The target was a bacterial protein annotated as part of a plasmid stabilization system, and the sequence used may represent a single domain of it.

Target sequence: MKINIRSSAIKDLKRIDKVNREKIHQKILLLKKFPNTSNIKKLTNFEPAYRLRAGCYRILFDVDGDVIEIGRILHRKNSY

The site spanned strands running through target residues 4, 60–64, 67 and 69–72, together with nearby loops that included R6, N45 to P48, and Y80. The binder was a nanobody, which reached this surface with its three variable loops, CDR1, CDR2 and CDR3.

Starting nanobody: QVQLQESGGGLVQAGGSLRLSCAASGTVTGPYAMGWYRQAPGKEREFVATIKRYGTTRYADSVKGRFTISRDNAKNTVYLQMNSLKPEDTAVYYCAVNLDMHLRRRGEFDYWGQGTQVTVSS

Backbone model:
Amino acid sequence: MKINIRSSAIKDLKRIDKVNREKIHQKILLLKKFPNTSNIKKLTNFEPAYRLRAGCYRILFDVDGDVIEIGRILHRKNSY
Amino acid sequence: QVQLQESGGGLVQAGGSLRLSCAASGTVTGPYAMGWYRQAPGKEREFVATIKRYGTTRYADSVKGRFTISRDNAKNTVYLQMNSLKPEDTAVYYCAVNLDMHLRRRGEFDYWGQGTQVTVSS
């Protein structure tokens, strides 16, 4: 799987401290094994369709062909 | 301010074919998702098909096998090839576009075209 981080997620990352950004990047790399990645929830009838847990943060992404598109990275209280 | 220009509608006999186009202009980046919806008189607008930037598609059950959605990312244009048309396909067809990926319910679109009439006679 190829990973694409969209501008919306890049903007979200800029508001997150360095320690949590590093943890989030490591979790994002695990998506190369999708769907064999743990801590993923499929969100029926929502866009983005998938959520990956990374501590207090949620990585919201979609799957489009062989590309994983990271759309948002939000604190859990601001996520689905 | 995105502008959507639909074309390709018209009158066709049952069993015939039409190809709809919708070009998105006024955008800096190419659309994340593009799609087609339709509305027949006295009915609610219904989903027809969507396509994402890298080719992932979804279709309504009523059109699977007969309709094909495609897109040209260089032209920011979405197409709907409609084959084996039936009178129940008669509707105004609307182009819909999302430029970016943010939290929303599936089927919610930010930009809509004005629609093109498709009429299928028996």

Numbering runs sequentially along each chain and follows no antibody scheme. All structures and binding changes came from computer prediction, not from lab measurement. Every swap was made in the binder, and each mutant was compared with the reference, meaning the best design up to that point.

## Mutant 1: R106I

In CDR3, R106 lay against target N45 and hydrogen-bonded to it, including a link between the backbones. With R106I, the predicted grip on the target was tighter than before, and this mutant became the reference.

Isoleucine kept the backbone link and rested against target N45, F46 and E47, while binder L103 also reached target F46. A compact hydrophobic side chain may have fitted well beside that aromatic ring.

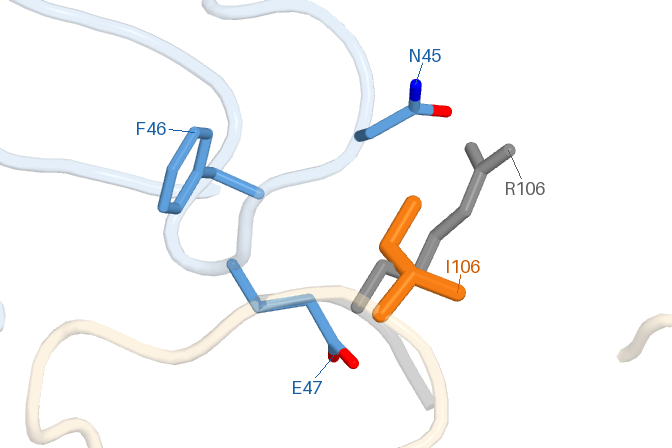
R106I beside target N45, F46 and E47, with the old side chain in gray, the new one in orange and target residues in blue. Dashes in these pictures mark polar contacts in a single prediction; only those that persist from model to model count as bonds in the text.

## Mutant 2: M101N

M101 in CDR3 nestled among target R6, P48, D62, E69 and G71. Once the binder acquired M101N, the complex was predicted to be far less stable, and the swap was dropped.

Asparagine retained only target P48, and a new contact between binder H102 and target R72 did not compensate. The short, polar side chain probably could not fill the space occupied by methionine.

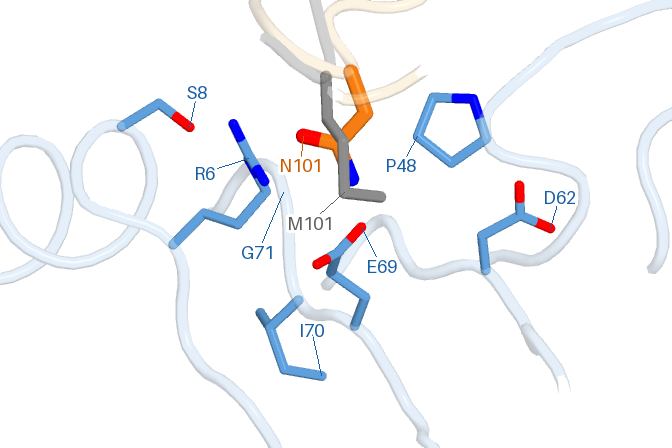
M101N among target residues including R6, P48, D62, E69 and G71.

## Mutant 3: H102R

The next CDR3 residue, H102, only grazed target E47, P48 and R72. Relative to the reference, H102R seemed to leave predicted complex formation essentially unaffected, so histidine stayed.

Arginine merely brushed target E47 and P48, forming no salt bridge. Elsewhere, the backbone of binder G30 bonded to target R6, and binder L103 left target L60. The added charge apparently found no useful partner.

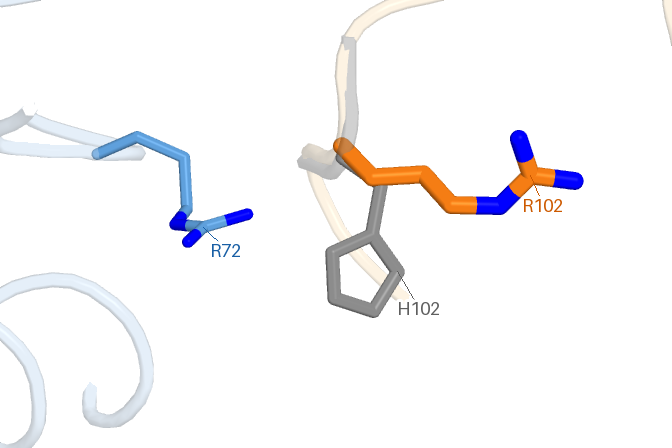
H102R shown with target R72.

## Mutant 4: G55Y

G55 in CDR2 hydrogen-bonded through its backbone to target D64. In predicted binding, G55Y against the reference was about a tie, and glycine was retained.

Tyrosine lost that bond and made only glancing contact with target D64. Neighboring CDR2 residues still held the aspartate, which may explain why the loss mattered little.

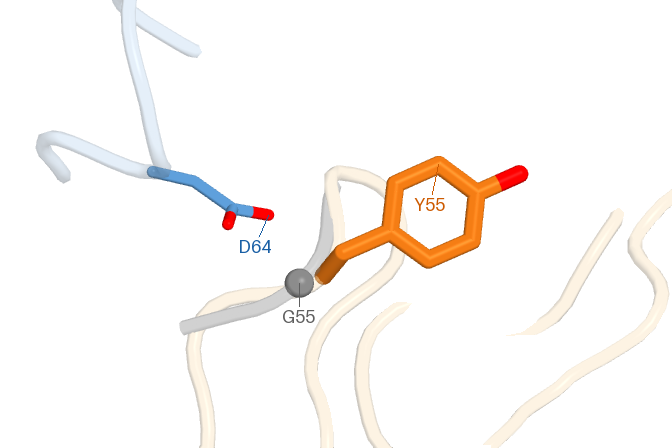
G55Y next to target D64.

## Mutant 5: K52S

K52 in CDR2 formed salt bridges with target E47 and D62 and leaned on target D64. The K52S mutant's modelled grip was far looser than before, and the reference stood.

The mutant could not be placed reliably on the target, so its contacts were unknown. Serine lacks both the reach and the positive charge with which lysine had joined these acidic residues, a likely reason for the drop.

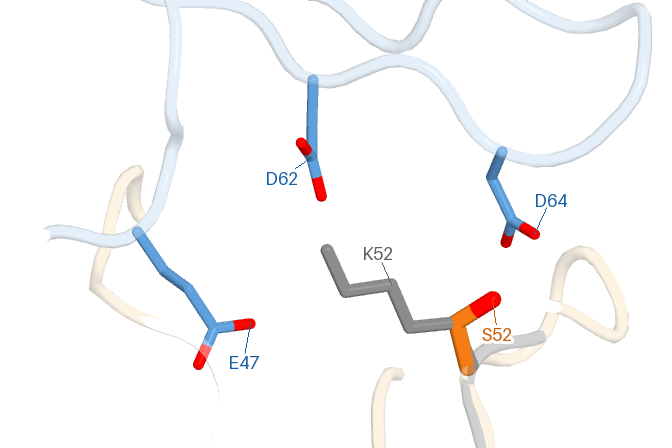
K52S, laid onto the reference pose, with target E47, D62 and D64.

## Mutant 6: Y54I

Y54 in CDR2 covered target D64, V67 and E69, and its backbone bonded to D64. With Y54I in the binder, the complex was expected to be less stable, so tyrosine was kept.

Isoleucine touched target D62, V63, D64 and E69 but missed V67. The backbone bonds from binder positions 53, 54 and 55 to target D64 disappeared, despite some gains in CDR1. The flat ring may have helped seat the whole CDR2 turn.

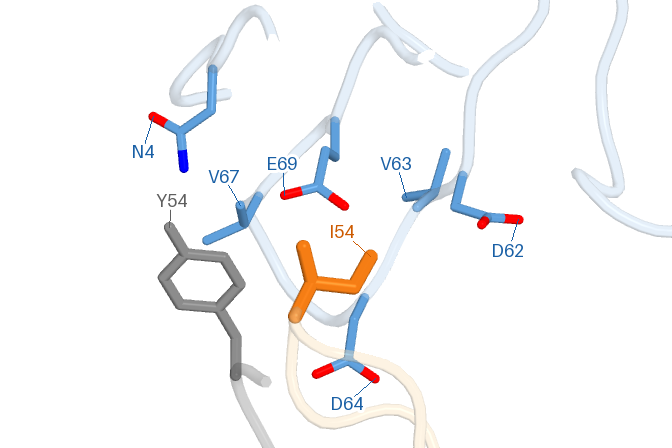
Y54I with target N4, D62, V63, D64, V67 and E69.

## Mutant 7: R104Y

R104 in CDR3 met target E47 through a backbone-to-backbone hydrogen bond. Compared with the reference, R104Y seemed to disfavor complex formation in the prediction, and it was set aside.

The backbone bond survived. Binder D100 gained a salt bridge with target R6, while binder L103 lost target F46. These contacts did not clearly explain the result, though removing a positive charge near an acidic surface may have contributed.

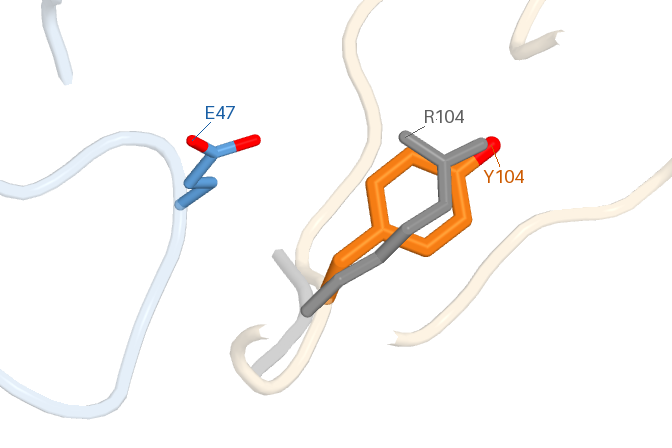
R104Y beside target E47.

## Mutant 8: G30N

G30 in CDR1 made only fleeting contact with target R6. In the computed contest between G30N and the reference, the advantage went to the mutant, which became the new reference.

N30 rested against target R6 and hydrogen-bonded to it through the backbone. Binder H102 also gained a hydrogen bond to target R72, while binder L103 left target L60. Replacing flexible glycine may have steadied the loop and given the arginine a surface to lie on.

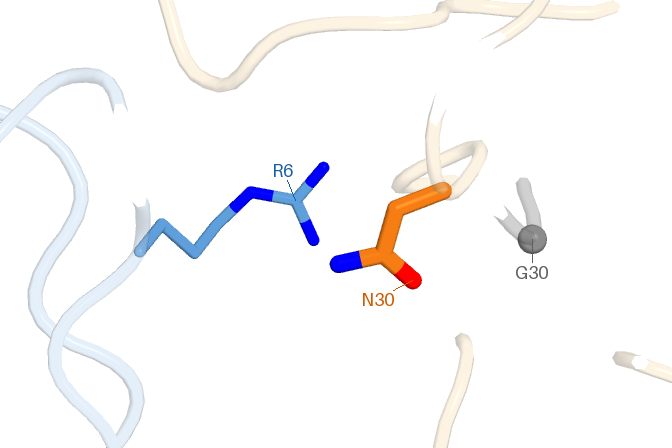
G30N beside target R6.

## Mutant 9: Y54E

In this reference, Y54 hydrogen-bonded to target N4 as well as contacting target D64, V67 and E69. The Y54E mutant's predicted hold was far looser than before, and the swap was discarded.

No dependable arrangement of the complex emerged. Glutamate removed the ring, as isoleucine had, and would also have brought negative charge near target D64 and E69. Repulsion could explain the larger penalty.

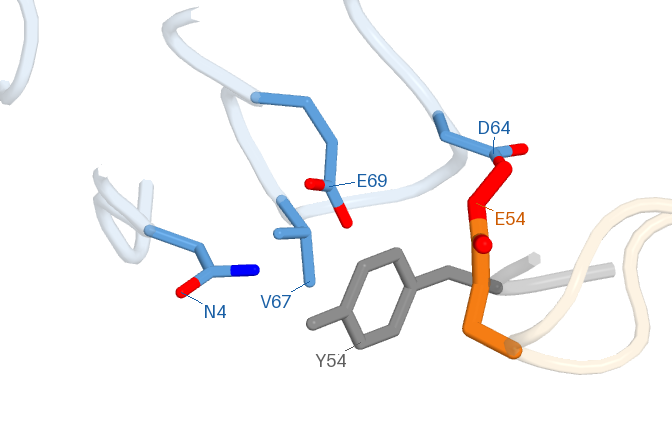
Y54E with target N4, D64, V67 and E69.

## Mutant 10: T56W

T56 in CDR2 sat against target D64, bonding to it through both backbone and side chain, and also bonded to the backbone of target G65. Given T56W, the modelled complex was about as stable as before, so threonine remained.

Tryptophan kept the backbone bond and close contact with target D64 but lost the hydroxyl's bonds. Binder M101 gained target D62 and I70, while binder K52 eased off target D64. Gains and losses may have cancelled.

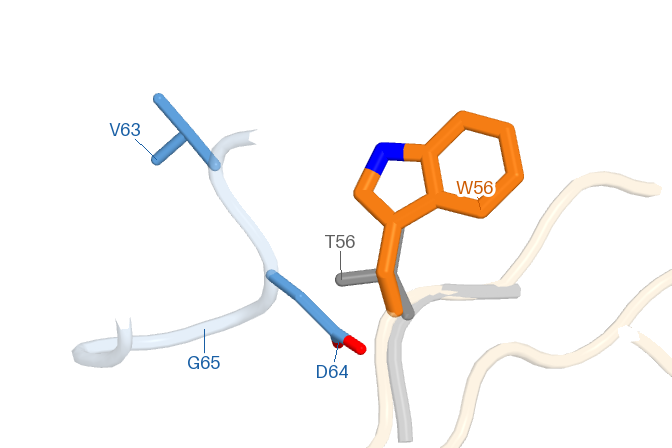
T56W alongside target V63, D64 and G65.

## Mutant 11: L103M

L103 in CDR3 lay against the ring of target F46. Relative to the reference, L103M was predicted to disfavor complex formation, and leucine was kept.

Methionine contacted target L60, L74 and Y80 instead, and binder K52 lost its salt bridge with target E47. The new hydrophobic partners looked suitable, so the cost may have come from giving up F46 or from disturbing the lysine.

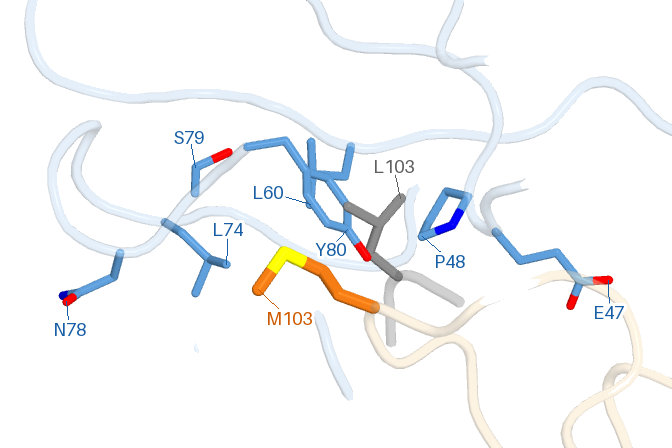
L103M amid target residues including E47, L60, L74 and Y80.

## Mutant 12: K52N

Binder K52 bridged target E47 and D62 and pressed against target D62 and D64. Between K52N and the reference, predicted binding favored the reference by a wide margin, and lysine stayed.

As with serine, the mutant's position on the target was too uncertain to read contacts from. Asparagine can donate hydrogen bonds, but a short, neutral amide was apparently no substitute for a long, charged side chain.

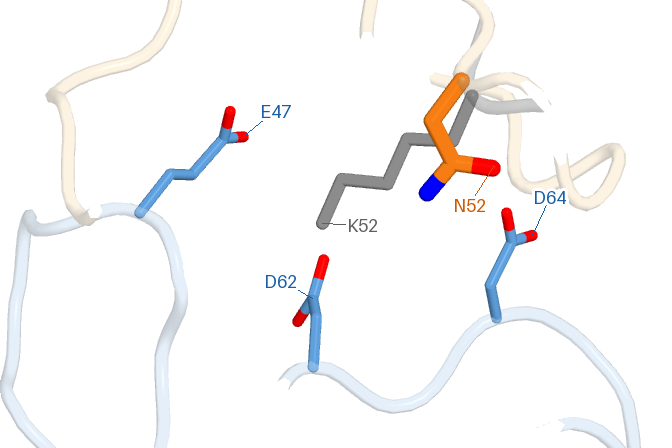
K52N, superimposed on the reference pose, with target E47, D62 and D64.

## Mutant 13: H102K

Binder H102 now had a hydrogen bond to target R72. The H102K mutant's computed grip was neither appreciably tighter nor looser, and the reference was unchanged.

Lysine gave up that bond and only skimmed target E47 and P48. Together with H102R, this suggested that position 102 contributed little, even when histidine had a partner.

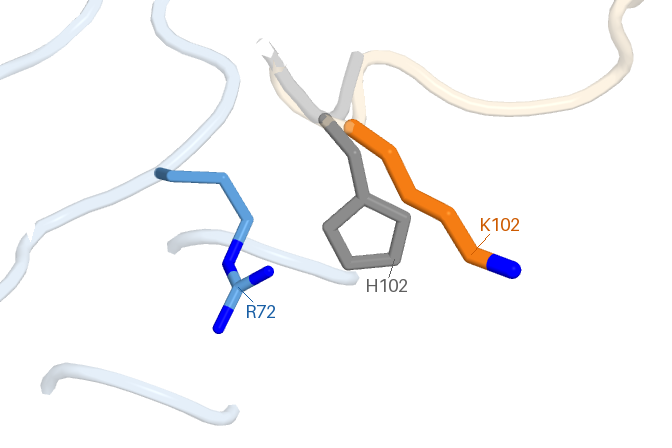
H102K shown with target R72.

## Mutant 14: A33L

A33 in CDR1 had no lasting contact with the target. Once the binder carried A33L, the complex was predicted to be more stable, and this mutant took over as the reference.

Leucine itself only brushed target E47, but binder M101 gained contact with target D62, and binder H102 settled against target R72. The benefit may have been indirect, with the larger side chain supporting CDR3.

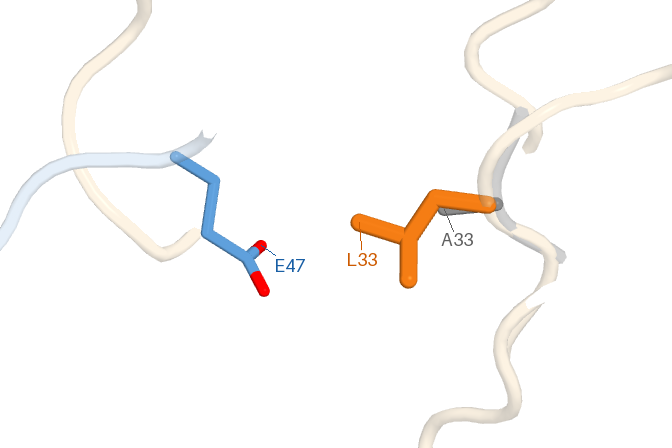
A33L near target E47.

## Mutant 15: I106R

This swap restored the starting residue at position 106, where isoleucine touched target N45, F46 and E47 and shared a backbone bond with N45. Against the reference, I106R seemed to leave modelled complex formation about the same, so isoleucine was retained.

Arginine kept the backbone bond and lost target F46, but now formed a salt bridge with target E47. Binder Y32 and L33 also engaged that glutamate. Isoleucine's earlier advantage therefore appeared to depend on context: with N30 and L33 present, arginine found a comparable fit.

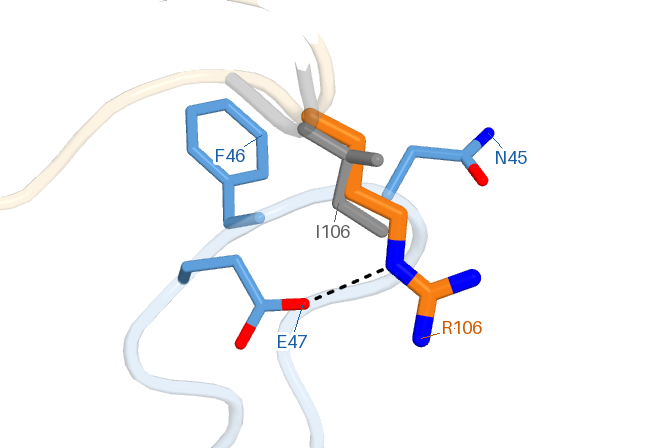
I106R with target N45, F46 and E47.

## Mutant 16: Y32D

Y32 in CDR1 rested on target D62 and hydrogen-bonded to it. When Y32D was set against the reference, the reference held a large advantage in predicted binding and stayed in place.

Aspartate sat close to target E47, D62 and E69, all negatively charged like itself. Binder K52 lost its bridge to target E47, and the bonds from binder N30 and H102 vanished too. Repulsion, along with loss of the ring, probably unsettled the interface.

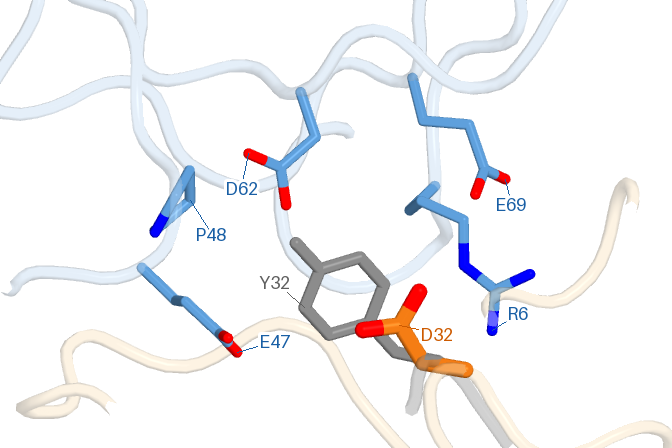
Y32D among target R6, E47, P48, D62 and E69.

## Mutant 17: M101E

Binder M101 filled the space lined by target R6, P48, F61, D62, E69 and G71. The M101E mutant's expected grip was far looser than before, and methionine was kept.

Glutamate left those partners and only grazed target S8 and R72. Binder N30 and L99 lost their backbone bonds to target R6, and binder K52 lost its bridge to target E47. As with asparagine, a polar group seemed unsuited to this space, and the neighboring acids probably repelled it as well.

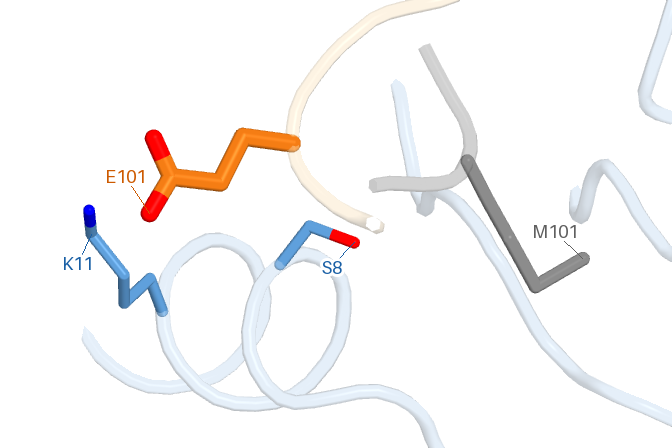
M101E with target S8 and K11, the old binder laid onto the new pose.

## Mutant 18: K52S

Serine was tried again at position 52, now with N30 and L33 present and lysine still bridging target E47 and D62. With K52S, the predicted complex was far less stable, and the swap was not adopted.

This time the contacts could be read, and serine made only faint contact with target D64. Binder R104 picked up a salt bridge with target E47, but binder G55, H102 and L103 all lost contacts. A positive charge supplied from elsewhere apparently could not replace the lysine.

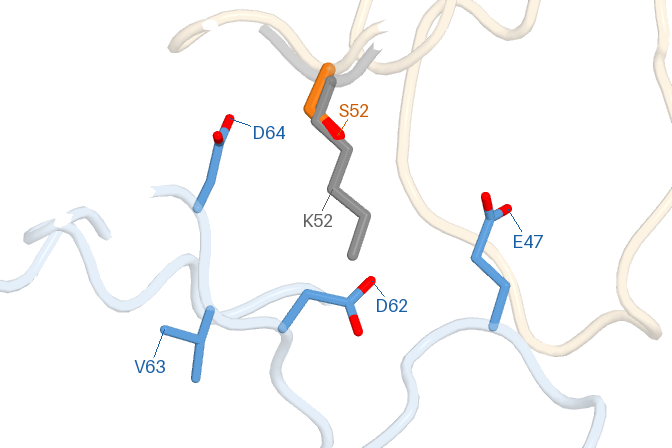
K52S with target E47, D62, V63 and D64.

## Mutant 19: K52M

Besides its salt bridges, binder K52 lay along target D62 and D64. Relative to the reference, K52M seemed to strongly disfavor complex formation in the prediction, so lysine remained.

Methionine, similar in length but neutral, preserved the contact with target D62 and D64 without the salt bridges. Binder N30 and H102 also lost their hydrogen bonds. With the serine and asparagine results, this pointed to charge as the feature that shape alone could not replace.

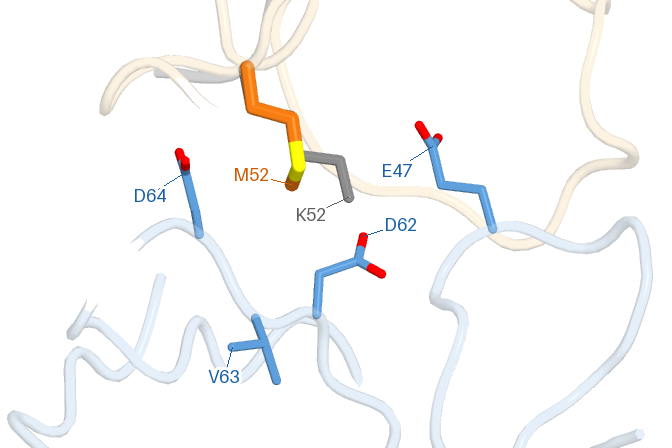
K52M with target E47, D62, V63 and D64.

## What the target wanted

The best design was mutant 14, which carried R106I, G30N and A33L. Its modelled interface was confident, and its predicted binding was far better than that of the starting nanobody.

Final nanobody: QVQLQESGGGLVQAGGSLRLSCAASGTVTNPYLMGWYRQAPGKEREFVATIKRYGTTRYADSVKGRFTISRDNAKNTVYLQMNSLKPEDTAVYYCAVNLDMHLRRIGEFDYWGQGTQVTVSS

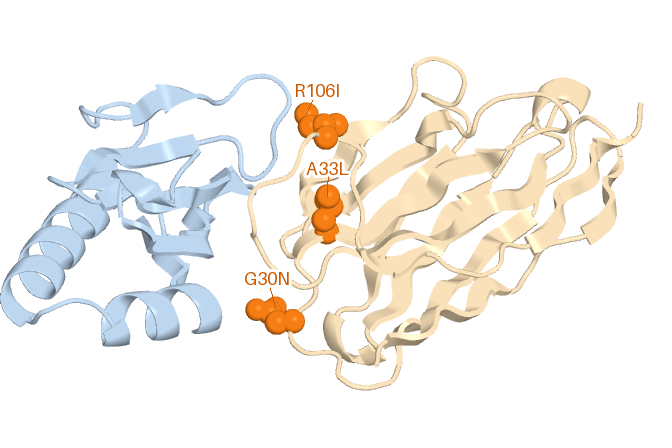
The whole final complex, with the target in pale blue, the binder in pale orange and the side chains changed from the start as orange spheres.

The predictions favored a binder built around a long, positively charged side chain at position 52, between target E47 and D62, and a long, nonpolar one at 101, reaching toward target P48, F61 and G71. They also favored tyrosines at 32 and 54, lying over the acidic strands, with the CDR2 backbone gathered around target D64. Along target N45 to E47, CDR3 supplied backbone hydrogen bonds, and leucine at 103 and arginine at 104 fared better than their replacements.

The gains came from around these anchors: asparagine at 30 against target R6, a larger hydrophobic residue at 33, and isoleucine at 106, although arginine later matched it. Binder positions 55, 56 and 102 tolerated the swaps tried without benefiting from them. Above all, the predictions argued against neutralizing position 52, putting a polar side chain at 101, or placing an acid at 32, 54 or 101, next to the target's own negative charges.